Interviewer: What is the target, and where does the binder sit?

Designer: It is a GntR-family transcriptional regulator from Actinomycetes. The site is mostly helical, with hydrophobic side chains bordered by charged ones, many of them arginines. All structures and binding effects here are computed, not measured, and may be mistaken.

Interviewer: The target sequence is: MMEAEWGPGDLRPRSVAGEVAILLEREIRSGRFGPGERLPSERELATRLGVSRTSVRDAMQELTLKGLIDRRPGRGTVVVEHASPLEESLLSTMGAPERSLREVTDLRRAIEAAVAERAALRATKTDLASLAACLDRAHDRLPADESLRLDEEFHLLVARATQNPLLVTLVETTAEWLVDVRRRSHLTRAGRRASIAGHRDVLDAIAAGDTAAARLAMVAHVAEISQVIRAQGH

The starting minibinder, our first baseline, is: DDDFEILAELFRELKPYFRRRANSSNPRFRELLEVFEEIFEELEEERRKGGNDDSSDRLFELLIAALLRFLRPFKEELQ

Backbone model:
Amino acid sequence: MMEAEWGPGDLRPRSVAGEVAILLEREIRSGRFGPGERLPSERELATRLGVSRTSVRDAMQELTLKGLIDRRPGRGTVVVEHASPLEESLLSTMGAPERSLREVTDLRRAIEAAVAERAALRATKTDLASLAACLDRAHDRLPADESLRLDEEFHLLVARATQNPLLVTLVETTAEWLVDVRRRSHLTRAGRRASIAGHRDVLDAIAAGDTAAARLAMVAHVAEISQVIRAQGH
Amino acid sequence: DDDFEILAELFRELKPYFRRRANSSNPRFRELLEVFEEIFEELEEERRKGGNDDSSDRLFELLIAALLRFLRPFKEELQ
């Protein structure tokens, strides 16, 4: 049996809402409230726990932000239904701290090329102006963190140009998996230069409304970034 | 030993289910499914060309997990 390194005295002072959130999270993880099960109302929880309704509301907001509970129209607040054991294992893999350059490159290519293709179909003049403005701010002498931020913005704007919020969410969600490799490509001027050149090719294809060219430009962009990173000895 | 084939079969079994939800008049969801179908087809082709690669199997796992996360909001329609 492993003894914890901490005890009750190791906890920093918490708000009442923080204590309620911890308790409810434990009840969810233990299965007392199972996946898909309705939680008691805010009023009922406040009464049962002897705390204010405001404290319960704040606690439930924290659990919502953590993805443990969800408000459903007509059903109140429910415990989020987690995937099967296979899905749970796969989601755990997605949270792994490091991903190989190959995995990241393959993922970027598969997702971003399909997204760029659809952006070329539906980009508005406003979308094109936003992409151009974002690219105009990028140059190879920017600090690496600013260059990375503009790279992230460019890819998000491409997703927005599809006019499909679900594709924006796909790009946002998968961007978390890519951050370490993307950061490496912006550590050098060569990487920042390659990024800017690739983005210009993608923007030009999207502006032309050429779906095949947009897909190919994004494929080429991702491939060039991968080669630049390999040249750095990674 | 062939995790790729297991995952590819899982996607093919789920496809008719997703198509029924796409008929719920949600064109944005239909497009998301089309994107996933294109991605899975591309990865299957890459695997056939490059042989059995653990990296390809892992990417397939991640994409299935991502797809299932997008299905979670539609669970009420599944009943």

What happens with isoleucine in place of its Phe29, valine in place of Ile39 and phenylalanine in place of Leu68?

Designer: This mutant scores below the baseline. All three positions keep their target partners: Leu166 for 29, Ala110 and Ile111 for 39, and Glu87 for 68. The binder even gains some packing elsewhere, so the contacts don't explain the decline, and no single substitution can be blamed.

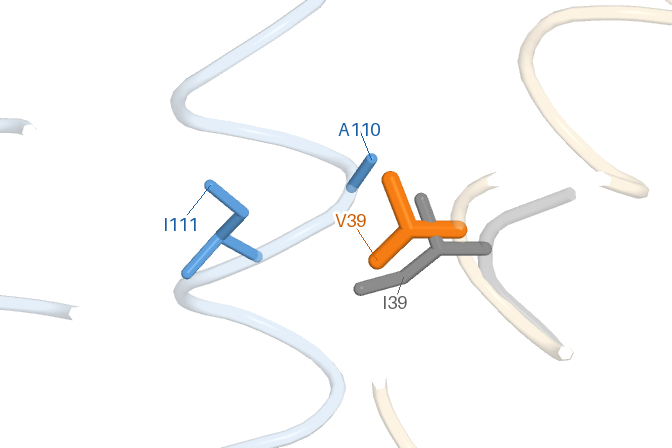
Valine in place of Ile39 near target Ala110 and Ile111, with the old side chain gray, the new one orange and target residues blue. In every panel, a dashed line is a polar contact in that particular model; the discussion ignores those that don't recur across predictions.

Interviewer: What about methionine in place of Leu32, in the binder's second helix?

Designer: It is predicted to bind far more weakly. Leucine rests against target Leu166 and Leu170, whereas the mutant has no reliable placement. Methionine is also hydrophobic, but its longer, more flexible chain may fit this patch poorly.

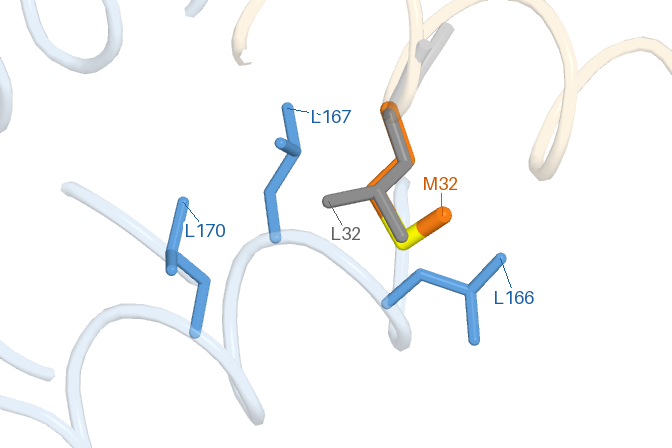
Methionine in place of Leu32, with target Leu166, Leu167 and Leu170.

Interviewer: And lysine in place of the neighboring Glu31?

Designer: That mutant is a much poorer predicted binder. Glutamate forms salt bridges with target Arg118 and Arg122, hydrogen-bonds to Asn164 and lies against Leu167. With lysine, no convincing complex emerges, plausibly because a positive charge now faces two arginines.

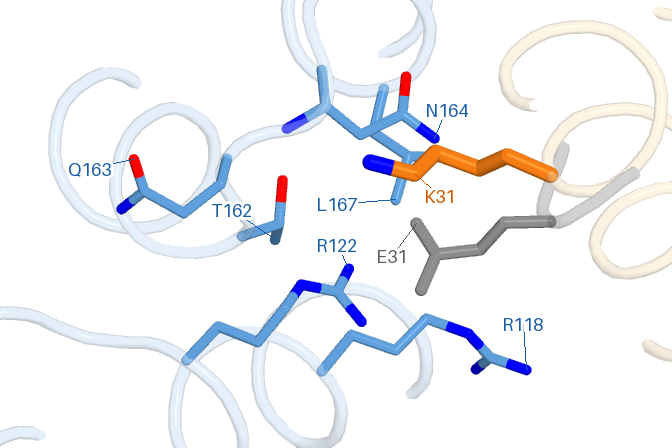
Lysine in place of Glu31, with target Arg118, Arg122 and Asn164.

Interviewer: Suppose it is valine in place of Glu31?

Designer: It also underperforms badly in silico, with no dependable pose. Valine is uncharged and can make neither the salt bridges nor the hydrogen bond. That suggests avoiding repulsion is not enough, and the carboxylate itself matters.

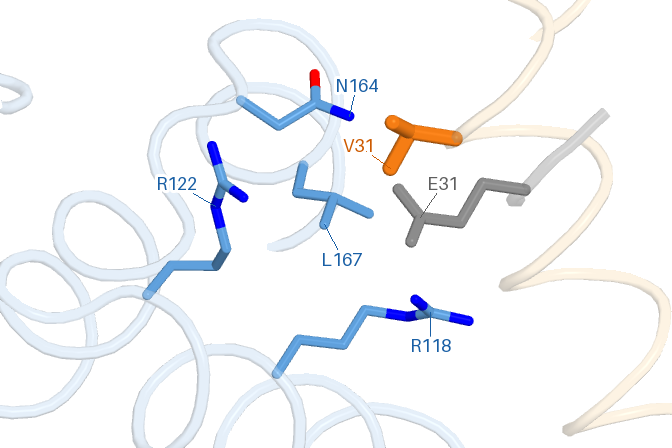
Valine in place of Glu31, with target Arg118, Arg122 and Asn164.

Interviewer: How does leucine in place of Ile39 fare?

Designer: It scores far below the baseline. Isoleucine nestles against target Ala110 and Ile111, while the mutant's position is uncertain. Leucine has the same volume but branches farther from the backbone, so shape may be the issue.

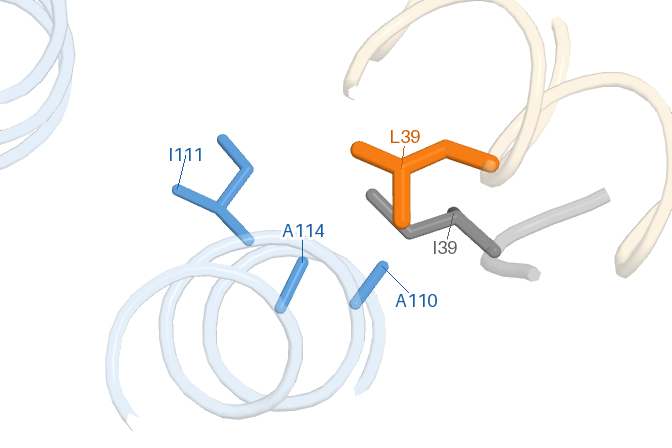
Leucine in place of Ile39, with target Ala110, Ile111 and Ala114.

Interviewer: In the third helix, what does asparagine in place of Arg58 do?

Designer: Predicted binding is about the same, and the baseline stays. Arginine's packing and salt bridge with target Glu103 give way to a hydrogen bond with that residue. The positive charge appears dispensable.

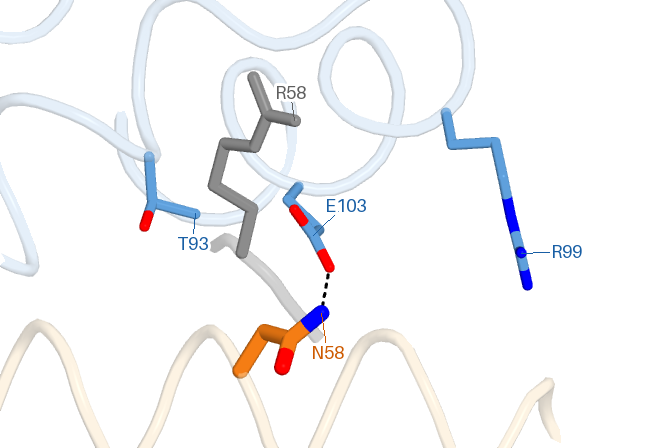
Asparagine in place of Arg58, with target Thr93, Arg99 and Glu103.

Interviewer: Take isoleucine in place of Glu34, leucine in place of Ala66 and phenylalanine in place of Glu76.

Designer: Together they score level with the baseline and are not kept. Position 34 only grazes target Arg118 either way. Ala66 just brushes Trp177, while leucine fills in against Leu170, Thr173 and Trp177. Position 76 loses its salt bridge to the target's Arg72. Gain and loss might cancel, but the effects cannot be separated.

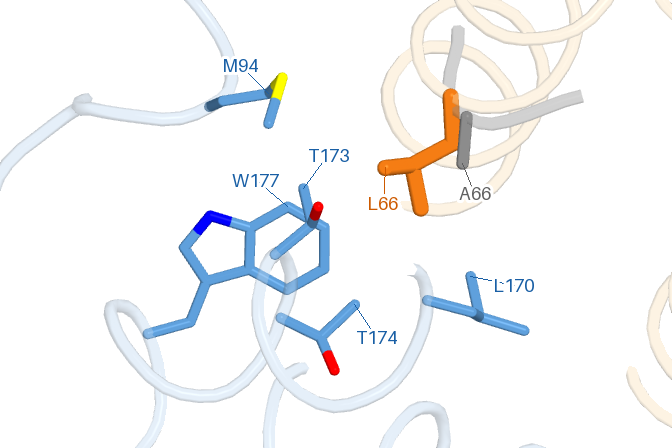
Leucine in place of Ala66, with target Leu170, Thr173 and Trp177.

Interviewer: What about alanine in place of Ile64?

Designer: It performs much like the baseline in silico, so isoleucine stays. Alanine gives up the contact with target Leu90, and binder Arg72 leaves target Val80. Neither contact seems to contribute much.

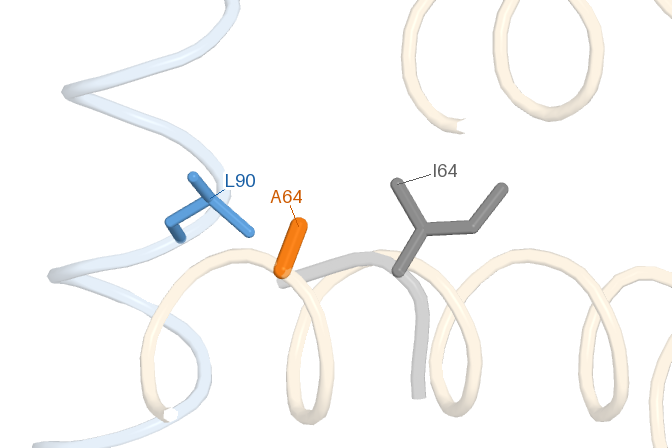
Alanine in place of Ile64, with target Leu90.

Interviewer: And tyrosine in place of Phe60, also in the third helix?

Designer: This mutant is predicted to bind more tightly and becomes the baseline. Neither ring touches the target consistently at this stage, so the added hydroxyl offers no direct explanation. Elsewhere, binder Phe36 meets target Leu170, and binder Leu43 meets Asp106 and Leu107, while Arg58 loses its salt bridge and Leu59 leaves target Leu107. The benefit may come from how the helices settle.

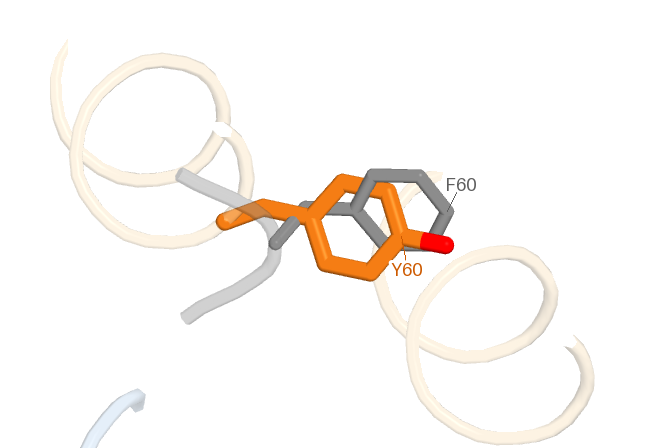
Tyrosine in place of Phe60, with no target residue near enough to draw.

Interviewer: What does tyrosine in place of Ser55 do, in the loop before that helix?

Designer: It scores about even with the new baseline and is not adopted. Serine hardly reaches target Glu103, whereas tyrosine lies against Arg102 and Asp106 and hydrogen-bonds to the latter. The binder shifts and adds backbone hydrogen bonds too, yet the extra contacts bring no predicted advantage.

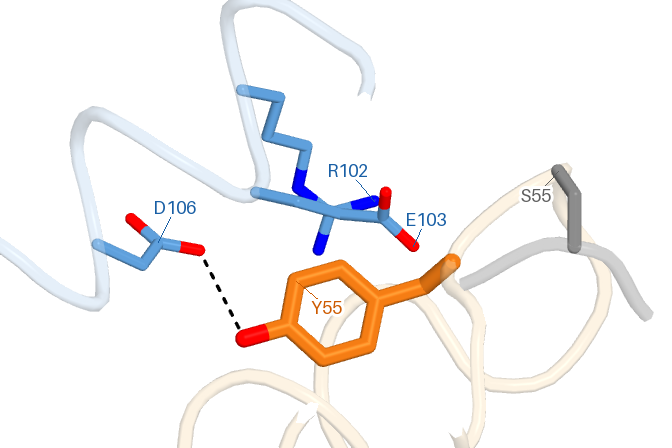
Tyrosine in place of Ser55, with target Arg102, Glu103 and Asp106.

Interviewer: Consider lysine in place of Glu31, arginine in place of Glu38 and alanine in place of Leu67.

Designer: The combination is a far poorer predicted binder, with no trustworthy pose. Glu38 pairs with target Arg118 and Arg215, despite lying near Glu117, so two charges facing arginines are reversed. Leu67 only skims Leu170 and Trp177. Lysine at 31 is very damaging alone, so we cannot judge the other two substitutions.

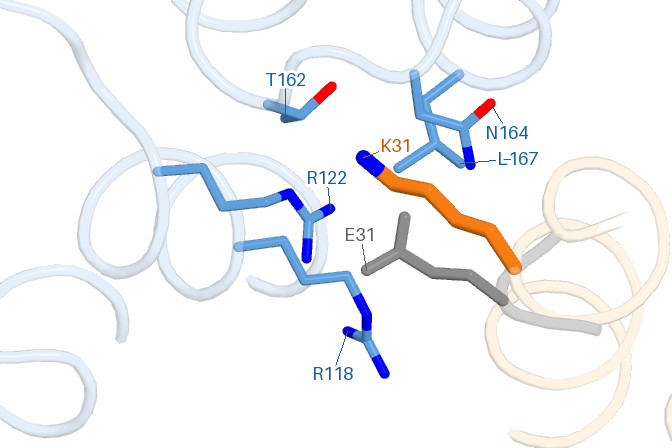
Lysine in place of Glu31, with target Arg118, Arg122 and Asn164.

Interviewer: What about glutamate in place of Leu10, alanine in place of Glu46 and arginine in place of Gly50?

Designer: This mutant outperforms the baseline in silico, and all three are carried forward. Position 10, in the first helix, makes no lasting target contact either way. Glu46 pairs with target Arg109 but sits near the like-charged Asp106; alanine simply rests against that aspartate. Where glycine has no steady contact, Arg50 forms a salt bridge with Asp106 and lies along Arg102 despite their shared charge. Binder Asp53 loses its bridge to Arg102. A better charge match around Asp106 is plausible, though no substitution is isolated.

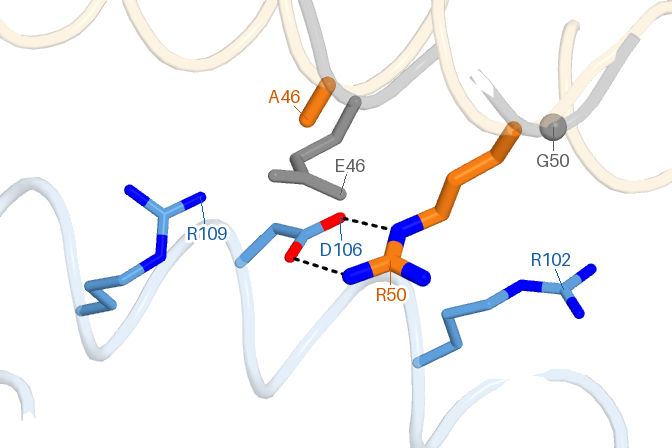
Alanine in place of Glu46 and arginine in place of Gly50, with target Arg102, Asp106 and Arg109.

Interviewer: On this baseline, how does leucine in place of Ile39 do?

Designer: Again it is predicted to bind much more weakly. Leucine still touches target Ala110 and Ile111, but the binder shifts. Its Arg28 gains a hydrogen bond to target Gln163, while Leu43 leaves Asp106, Arg50 leaves Arg102, and Tyr60 loses a hydrogen bond it has by now formed with Asp106. Isoleucine's shape may seat the helix so those contacts can form.

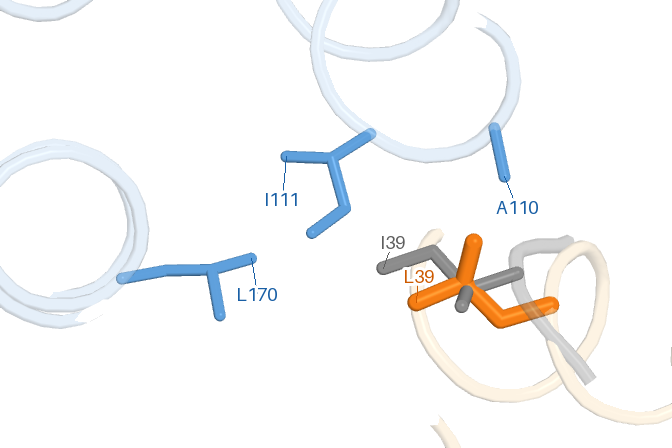
Leucine in place of Ile39, with target Ala110, Ile111 and Leu170.

Interviewer: Take threonine in place of Arg28, tyrosine in place of Glu34 and tryptophan in place of Glu77.

Designer: The mutant scores far below the baseline and cannot be placed with confidence. Arg28 lies against target Asn164 and Pro165, with a backbone hydrogen bond to Asn164. Glu34 only grazes Arg118, and Glu77 has no regular partner. Losing arginine's long side chain is a reasonable suspect, but either new aromatic could contribute.

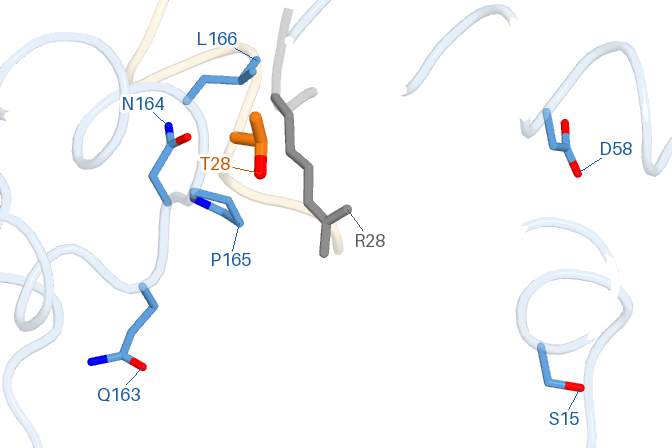
Threonine in place of Arg28, with target Gln163, Asn164 and Pro165.

Interviewer: And tyrosine in place of Asn26, in the loop before the second helix?

Designer: It underperforms the baseline in silico. Neither residue holds a target contact. The binder shifts and picks up packing against target Leu86, Leu90 and Leu91, which doesn't explain the decline. Asparagine may better suit the loop's shape.

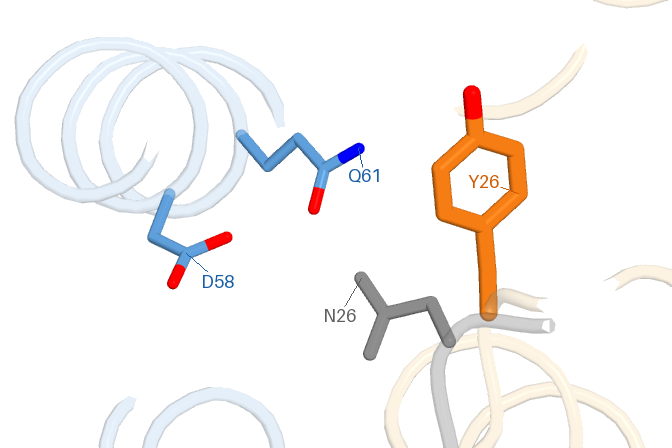
Tyrosine in place of Asn26, with target Asp58 and Gln61.

Interviewer: What happens with valine in place of Leu32?

Designer: It is a better predicted binder and becomes the baseline. Leucine here touches only target Leu166, while valine reaches both Leu166 and Leu167. The pose shifts, binder Arg28 hydrogen-bonds to the backbone of target Gln163, and binder Leu63 meets Ile111. Given methionine's result, a compact side chain may let the helix sit more snugly.

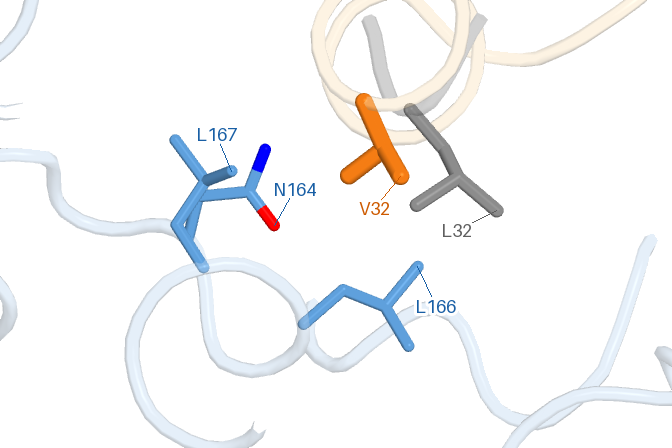
Valine in place of Leu32, with target Asn164, Leu166 and Leu167.

Interviewer: Which design comes out best overall?

Designer: That last mutant, which carries Glu10, Val32, Ala46, Arg50 and Tyr60. It scores far above the starting design, with a confidently predicted interface.

Its sequence is: DDDFEILAEEFRELKPYFRRRANSSNPRFREVLEVFEEIFEELEEARRKRGNDDSSDRLYELLIAALLRFLRPFKEELQ

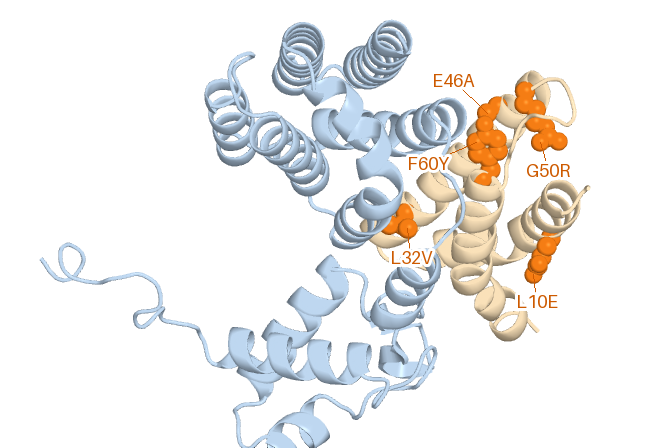
The final complex, with the target pale blue, the binder pale orange and side chains that differ from the start as orange spheres.

Interviewer: So what does this target want from a binder?

Designer: The predictions favor a second helix with hydrophobic residues flanked by acids. Glutamate at 31 serves target Arg122 and Asn164, and Glu34, Glu38 and Glu42 meet Arg118, Arg215 and Arg109, though only 31 is changed alone. Position 32 favors compact valine against Leu166 and Leu167, and 39 favors isoleucine against Ala110 and Ile111.

Near target Arg102 and Asp106, the predictions favor tyrosine at 60, which ends up hydrogen-bonding to both, and alanine at 46 with arginine at 50, supported only as a group with Glu10. Binder Leu59 and Leu63 cover target Leu107 and Trp177, and Arg28 is worth retaining beside Gln163 and Asn164. Positions 55, 58 and 64 tolerate the substitutions tried.

The predictions argue against lysine or valine at 31, methionine at 32, leucine at 39 and tyrosine at 26, and against assuming that more contacts make a better design.